Changing an antibody Fv against a phage DUF7455 protein

The target was a DUF7455 domain-containing protein from an uncultured Caudovirales phage.

Target sequence: METTVEERQERKLLIADRCDRCGAQAFVLVKGVAGELYFCGHHYSKNEEALIKFSYEIIDERNFINEKSSSSPI

Starting VH and VL, each numbered sequentially: VH: EVQLVESGGGLVQPGGSLRLSCAASGFSSSPDHSHWVRQAPGKGLEWVGALGRRGLETYNSNLKSRFTISRDTSKNTVYLQMNSLRAEDTAVYYCARLDVGYDGTTSVYWGQGTLVTVSS VL: DIQMTQSPSSLSASVGDRVTITCRASESIDSSLSWYQQKPGKAPKLLIYNADTLESGVPSRFSGSGSGTDFTLTISSLQPEDFATYYCKQNYDDSDTFGQGTKVEIK

Structure prediction before any mutation:
């Protein structure tokens, strides 16, 4: 019998980390040569191809999105 | 005690330039996510653009060639630089700022607007 | 750009009436829609964001619904202070756009 241990995924983004496009809660951190940008799930997904090309590392926590994660009120 | 105050509006000739300021006071931190929204007399609201915490600039696609948003963090002030002004740019210009607490609580602050009139 | 079309452009209603305003997007914006109230000479005030989430301090008579392209703002029992113009706004793409507004007049 093979014993499996579920890997606990540590959250690297905080609730106060906000999308640089709209100010909603961020779930993706994009690290590029010119600096870091934070995105909500929506704005990351809409720009994903370009952001991947921009970045050397992406921390993607979209699996933690729930129905209460909202865009910025502005 | 928290306040946003726009300034710099006035009368300007077509083709001219004007820089609007949005001074923040009473905030404990800067910079933050800021927007400019304008409204021509008797017309609806029009989004001008935004400047994110880390300097990501986004603009109304019809304005981006002529308008630039910037910030001076030492003065807690966000600017709207408007160039090559036209009569259709006549509007009240509002700034707005999003503030987010540690628990994710958001607050939205607005200034009372500054009038820009572009006329011969 | 994503175009937002509001209906009606204006309406008149009595205190206590149920008022419904609609907003239609030219393409799907999921739930990336907010509603604003504006009174003459004042800055806009946020009522609802993410299509159906009530902003803090906004009376519970206001509600929002919809997703995709069709959205509704409802005032369940119109009050005298609700005389204002209402705007929807999308922030789905790289350029936010407002609807043209709906003026609500109290009879």
């Amino acid at each position: 019998m093979e014993t499996t241990v579920e890997e606990r995924q540590e959250r690297k983004l905080l609730i106060a980390d906000r999308c640089d496009r709209c100010g909603a809660q961020a779930f993706v951190l994009v690290k590029g040569v010119a600096g870091e940008l934070y995105f909500c799930g929506h704005h990351y997904s809409k720009n994903e191809e370009a952001l991947i090309k921009f970045s050397y590392e992406i921390i993607d926590e979209r699996n933690f999105i729930n129905e209460k994660s909202s865009s910025s009120p502005i | 005690e928290v306040q946003l105050v726009e300034s710099g509006g006035g009368l300007v000739q077509p083709g001219g330039s004007l820089r609007l300021s949005c001074a923040a006071s009473g905030f404990s931190s800067s910079p933050d996510h800021s927007h400019w929204v304008r409204q021509a007399p008797g017309k609806g609201l029009e989004w001008v653009g935004a400047l994110g915490r880390r300097g990501l600039e986004t603009y109304n696609s019809n304005l981006k060639s002529r308008f630039t948003i910037s910030r001076d963090t030492s003065k807690n002030t966000v600017y709207l630089q408007m160039n090559s002004l036209r009569a259709e740019d006549t509007a009240v210009y509002y700034c707005a700022r999003l503030d987010v607490g540690y628990d994710g609580t958001t607050s939205v602050y607005w200034g009372q607007g500054t009038l820009v009139t572009v006329s011969s | 750009d994503i175009q937002m079309t509001q209906s009606p452009s204006s309406l008149s209603a009595s205190v206590g009436d149920r008022v419904t305003i609609t907003c239609r997007a030219s393409e799907s914006i999921d739930s990336s829609l907010s509603w604003y109230q504006q009174k003459p000479g004042k800055a806009p005030k946020l009522l609802i964001y993410n299509a159906d989430t009530l902003e803090s301090g906004v009376p519970s008579r206001f509600s929002g619904s919809g997703s995709g392209t069709d959205f509704t703002l409802t005032i369940s029992s119109l009050q005298p202070e609700d005389f204002a113009t209402y705007y929807c706004k999308q922030n789905y793409d790289d350029s936010d756009t407002f609807g043209q507004g709906t003026k609500v007049e109290i009879k």

Binding was never measured; every structure and outcome below is a computed prediction.

Mutant 1. The starting design, the first template, received VH Arg54 to Asp, VH Gly104 to Leu and VL Tyr49 to His. On the target, Arg54 had salt-bridged Asp20 and packed against Tyr38, Gly104 had grazed Ile15 and Arg18, and Tyr49 had rested on Pro73. After these changes, predicted affinity fell. The complex could not be modelled reliably. Placing an acid beside target Asp20 may have caused repulsion, though the other changes could also have contributed.

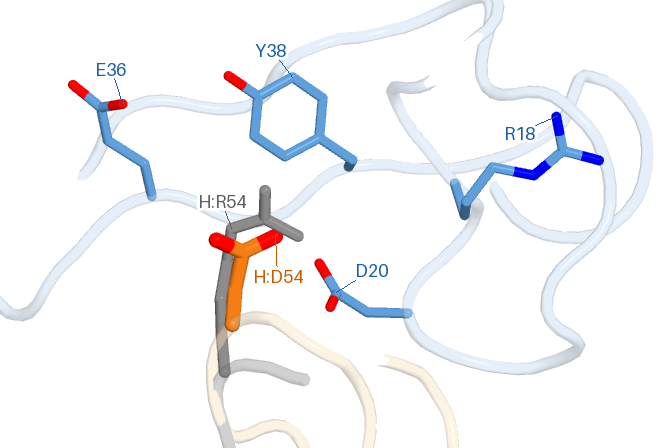
VH Arg54 to Asp near target Arg18, Asp20, Glu36 and Tyr38, with the old side chain gray, the new one orange and target residues blue. Only one of the repeated predictions is pictured each time, with dashes for its possible hydrogen bonds; only those that persist from model to model count as bonds in the text.

Mutant 2. VH Thr58, which lay against target Arg21, was changed to Asp. Versus the template, the mutant was predicted to bind about equally well, and it was not kept. Asp58 formed a salt bridge with Arg21, but VH His33 and VL Asp93 lost their hydrogen bonds to that residue. The gains and losses may have cancelled.

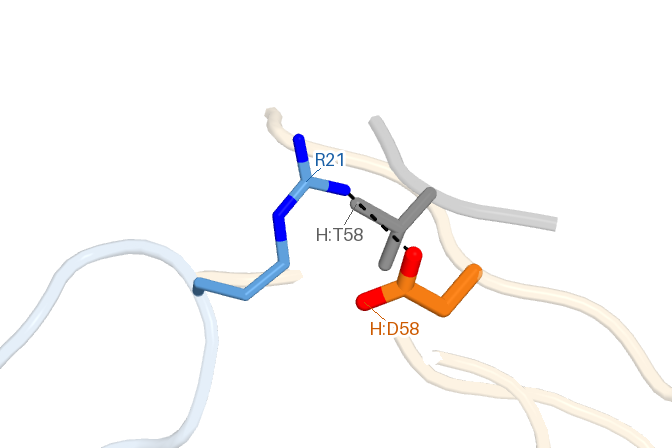
VH Thr58 to Asp beside target Arg21.

Mutant 3. The change was VH His33 to Met. The histidine had hydrogen-bonded to the backbone of target Arg21 and packed against Arg21 and Cys22. Following this change, the modelled complex was far more stable, and it became the template. Met33 lay along the target from Asp20 to Gly23. Nearby, VH Asp32 now met Arg18, the VH Arg53 backbone bonded to Asp20, and VH Arg54 bonded to the Arg18 backbone. A flexible, nonpolar side chain probably fitted this loop better than the ring, letting its neighbours settle.

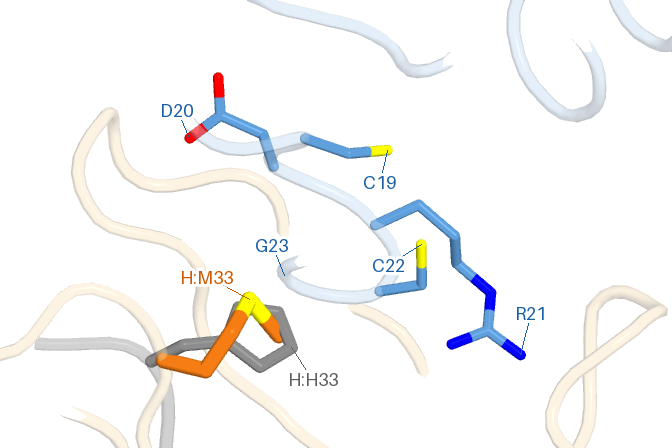
VH His33 to Met along target Cys19 to Gly23.

Mutant 4. This combined VH His35 to Phe, VL Asn91 to Met and VL Ser95 to Pro. His35 had packed against target Ile74, Asn91 had brushed several residues including Cys22, His43 and Ile74, and Ser95 had grazed Arg21. Predicted affinity decreased relative to the template. Phe35 still met Ile74 and Met91 packed against Cys22, Ser72 and Ile74, but the VL Tyr92 backbone lost its bond to target His43. Added bulk or the rigid proline may have shifted this VL loop.

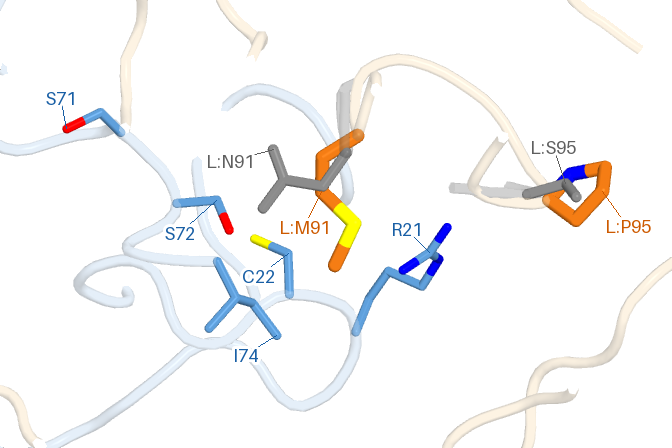
VL Asn91 to Met and Ser95 to Pro near target Arg21, Cys22, Ser72 and Ile74.

Mutant 5. The changes were VH Met33 to Asn, Leu56 to Phe and Thr105 to Ser. Met33 had covered target Asp20 to Gly23, Leu56 had touched Asp20, Arg21 and Phe39, and Thr105 had no stable partner. The computed verdict was much worse, with no dependable placement on the target. Given mutant 3, replacing methionine with a short polar residue was the likeliest cause, although it was not tested alone.

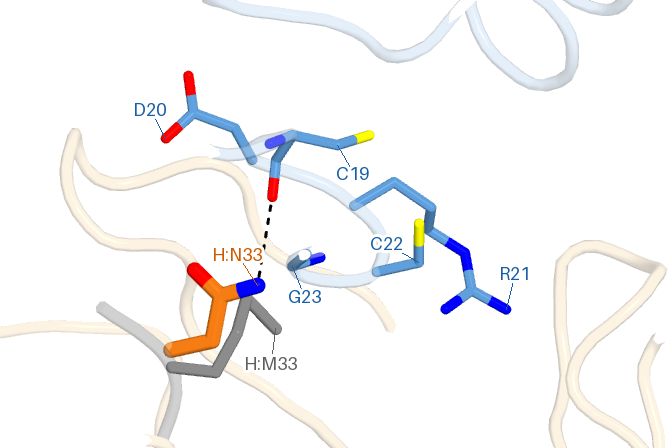
VH Met33 to Asn along target Cys19 to Gly23.

Mutant 6. VH Tyr102, in light contact with target Ile15 and Ala16, was changed to Phe. When this was introduced, predicted binding was essentially unchanged, and the template stayed. Phe102 made the same glancing contacts, suggesting that the hydroxyl contributed little.

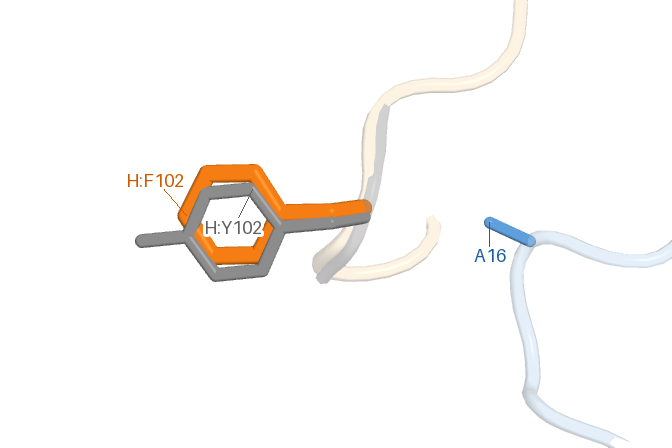
VH Tyr102 to Phe near target Ala16.

Mutant 7. This joined VH Asp103 to Ile with VL Leu33 to Gln and VL Asn50 to His. Asp103 had skimmed target Ile15, Leu33 had no lasting target contact, and Asn50 had brushed Lys68, Ser70 and Ser71. After these changes, predicted affinity dropped sharply. His50 gained hydrogen bonds to target Ser70 and the Glu67 backbone, but VH Arg53 and Arg54 lost theirs to Asp20 and Arg18. New bonds near the target's tail apparently could not offset disruption elsewhere.

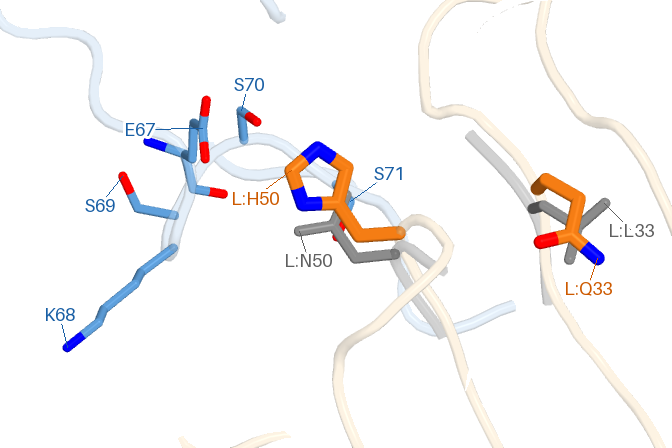
VL Asn50 to His and Leu33 to Gln, with target Glu67 to Ser71.

Mutant 8. VH Arg53, whose backbone hydrogen-bonded to target Asp20, was changed to His. Versus the template, the mutant was predicted to bind far worse. His53 hardly reached Asp20, and VH Asp32 and Arg54 lost contacts with target Arg18. Even a backbone bond can depend on the side chain: the shorter, mostly neutral ring probably positioned the loop less well.

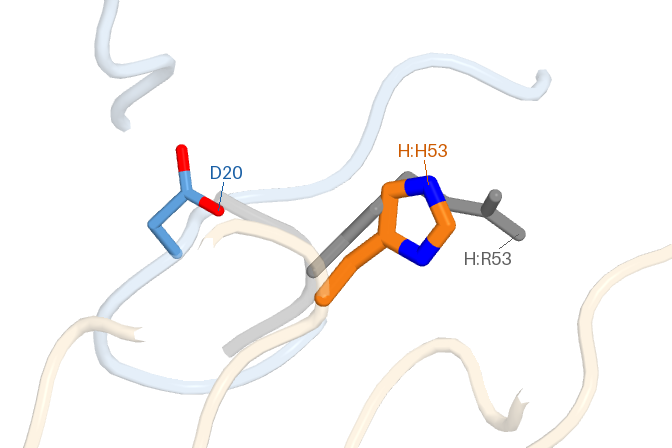
VH Arg53 to His beside target Asp20.

Mutant 9. The changes were VH Asp32 to Thr and Thr106 to Ile. Asp32 had packed against target Arg18, and Thr106 against Pro73. Following these changes, the modelled complex was far less stable. Ile106 stayed on Pro73, but Thr32 lost touch with the target, and the bonds from VH Arg53 to Asp20 and VH Arg54 to Arg18 disappeared. An acid near Arg18 may have helped organize this region, though neither change was isolated.

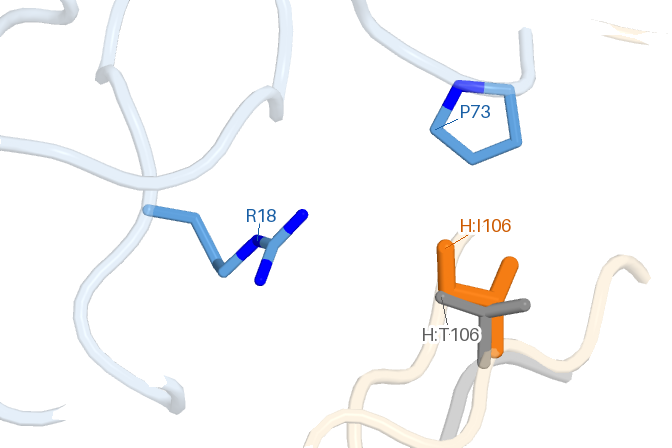
VH Thr106 to Ile with target Arg18 and Pro73.

Mutant 10. This paired VH Leu56 to Tyr with VL Asp94 to Ser. Leu56 had lain against target Asp20, Arg21 and Phe39, while Asp94 had grazed Arg21 and Lys46. Predicted affinity decreased relative to the template. Tyr56 additionally reached target Leu37, but the bond from VH Arg53 to Asp20 was lost. The ring may have crowded that loop, or removing an acid near two basic residues may have cost attraction.

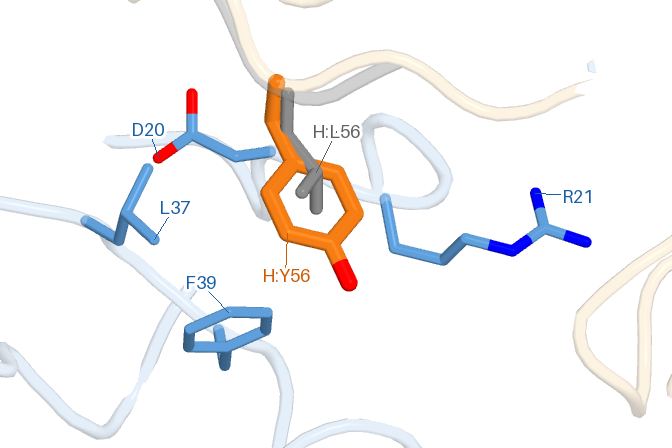
VH Leu56 to Tyr near target Asp20, Arg21, Leu37 and Phe39.

Mutant 11. The change was VL Asn91 to Val. Asn91 had loosely touched target Arg21, Cys22, His43, Ser71, Ser72 and Ile74. The computed verdict was worse. Val91 only brushed His43, Ser72 and Ile74, while VH Arg53 and Arg54 lost their bonds to target Asp20 and Arg18. Valine may have filled the space poorly, but the local contacts did not explain the losses in VH.

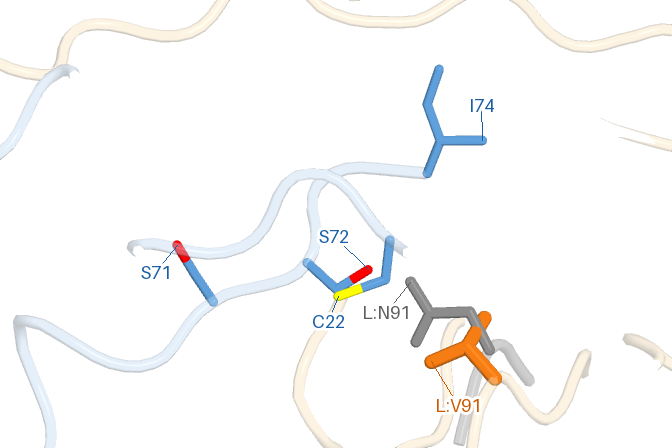
VL Asn91 to Val near target Cys22, Ser71, Ser72 and Ile74.

Mutant 12. This combined VH Gly55 to Tyr, VL Tyr92 to Leu and VL Asp94 to Leu. Gly55 had skimmed target Asp20, and Asp94 had skimmed Arg21 and Lys46. Tyr92 had packed against His42 and bonded through its backbone to His42 and His43. When these changes were introduced, predicted binding was greatly weakened, and no trustworthy complex emerged. Losing the flexible glycine, the aromatic ring or the negative charge could each have been responsible.

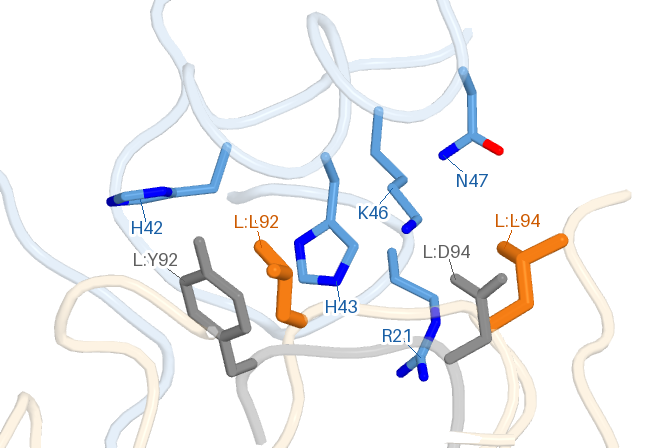
VL Tyr92 to Leu and Asp94 to Leu near target Arg21, His42, His43 and Lys46.

Mutant 13. The changes were VH Arg53 to Lys, VH Tyr102 to Glu and VL Tyr92 to Trp. Arg53 had bonded to target Asp20, Tyr102 had grazed Ile15 and Ala16, and Tyr92 had engaged His42 and His43. After these changes, predicted affinity rose, and all three entered the template. The contacts stayed the same, so they did not explain the gain. Lysine preserved a long, positive side chain, and tryptophan may have covered His42 more fully, but neither could be credited alone.

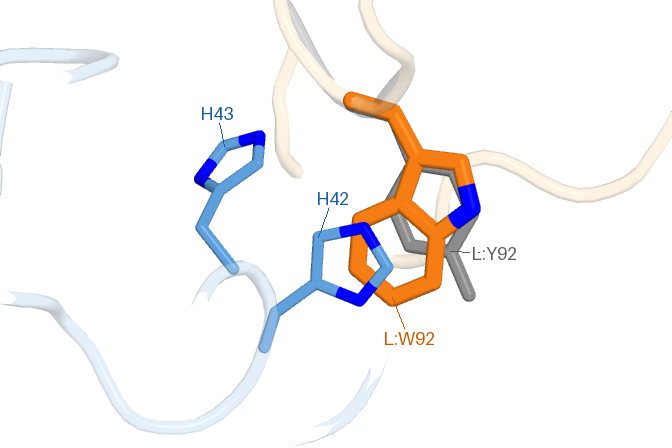
VL Tyr92 to Trp beside target His42 and His43.

Mutant 14. This paired VL Asn91 to Ile with VL Ser95 to Glu. Asn91 had brushed target Arg21, Cys22, His43 and Ile74, and Ser95 had brushed Arg21. Versus the template, the mutant was predicted to bind better, and both changes were carried forward. The Ile91 backbone bonded to target His43, the VL Asp94 backbone to Arg21, and VL Tyr36 to the Ile74 backbone. VH Arg54 lost its Arg18 bond and Asp20 salt bridge. Since Val and Met at VL 91 had appeared in poorer mutants, greasiness alone was an unlikely explanation. Isoleucine's shape, Glu95's charge near Arg21 or the newer template may have mattered.

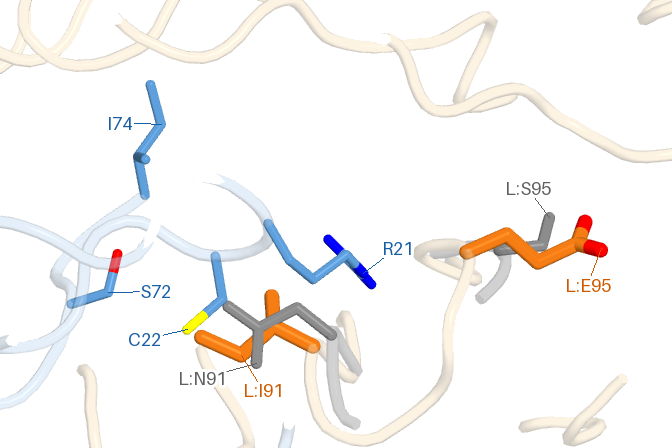
VL Asn91 to Ile and Ser95 to Glu near target Arg21, Cys22, Ser72 and Ile74.

Mutant 15. The changes were VH Arg54 to Lys, Arg97 to Phe and Thr106 to Glu. Arg54 had bonded through its backbone to target Asp20 and packed against Glu36, Leu37 and Tyr38. Arg97 had grazed Ile74, and Thr106 had rested on Pro73. Following these changes, the modelled complex was about equally stable, so the template stayed. Lys54 salt-bridged target Glu36, while Glu106 salt-bridged Arg18 and hydrogen-bonded to Ser70. These pairs may have barely repaid the cost of shedding water, or Phe97 may have offset them.

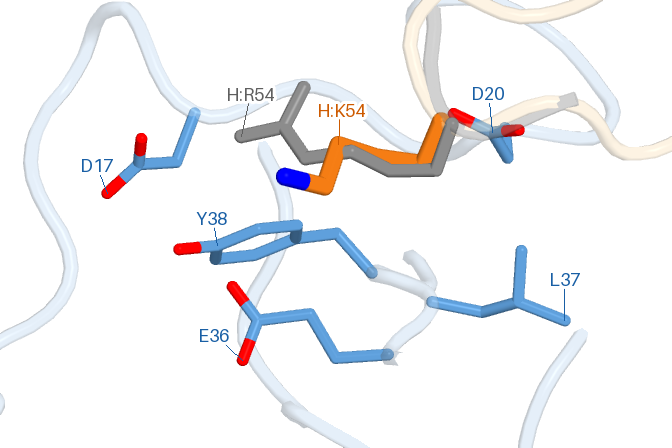
VH Arg54 to Lys near target Asp20, Glu36, Leu37 and Tyr38.

Mutant 16. This joined VH Gly52 to Ala with VL Trp92 to His. Gly52 had skimmed target Asp20, and Trp92 had packed against His42 with backbone bonds to His42 and His43. Predicted affinity decreased relative to the template. His92 added a bond to His42 and Ala52 packed against Asp20, but VH Lys53 lost its Asp20 bond and VH Met33 lost contact with Arg21 and Cys22. The added methyl may have pushed the target loop away, though the smaller ring could also have contributed.

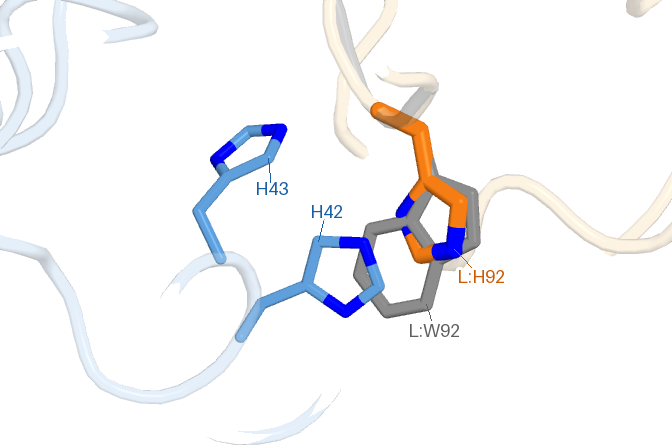
VL Trp92 to His beside target His42 and His43.

The best design was mutant 14, predicted with a confident interface to bind far better than the start. It carried VH Met33, Lys53 and Glu102, and VL Ile91, Trp92 and Glu95.

Final sequences: VH: EVQLVESGGGLVQPGGSLRLSCAASGFSSSPDMSHWVRQAPGKGLEWVGALGKRGLETYNSNLKSRFTISRDTSKNTVYLQMNSLRAEDTAVYYCARLDVGEDGTTSVYWGQGTLVTVSS VL: DIQMTQSPSSLSASVGDRVTITCRASESIDSSLSWYQQKPGKAPKLLIYNADTLESGVPSRFSGSGSGTDFTLTISSLQPEDFATYYCKQIWDDEDTFGQGTKVEIK

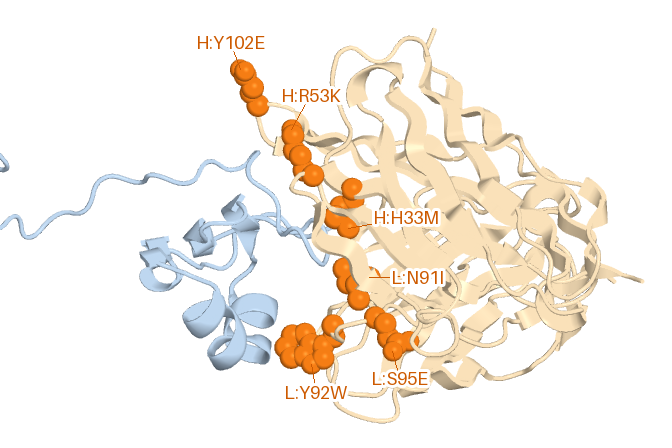
The whole final complex, with the target pale blue, the binder pale orange and side chains differing from the start as orange spheres.

The predictions favored, above all, a close fit to the target loop from Arg18 to Gly23. Flexible, nonpolar Met at VH 33 gave the only gain traced to a single change. Around it, the better designs had Asp at VH 32, long positive side chains at VH 53 and 54, Leu at VH 56, and Gly at VH 52 and 55. Every mutant seen to lose the backbone bond from VH 53 to target Asp20 fared worse.

In VL, the predictions favored Ile91 and a large aromatic at 92, with backbone bonds to target His42 and His43, and acids at 93, 94 and 96 facing Arg21 and Lys46. Target Pro73 and Ile74 were held mainly by nonpolar side chains, including VH Leu98 and Val108 and VL Leu46 and Tyr49, while VL Tyr36 and Lys89 bonded to the Ile74 backbone.

The clearest changes to avoid were His at VH 53 and, in the template tested, Val at VL 91. Combined changes also cast suspicion on Asn at VH 33, an acid at VH 54 and added bulk around target Asp20. Extra salt bridges or hydrogen bonds were no guarantee of better predicted binding, especially when the grip on that loop loosened.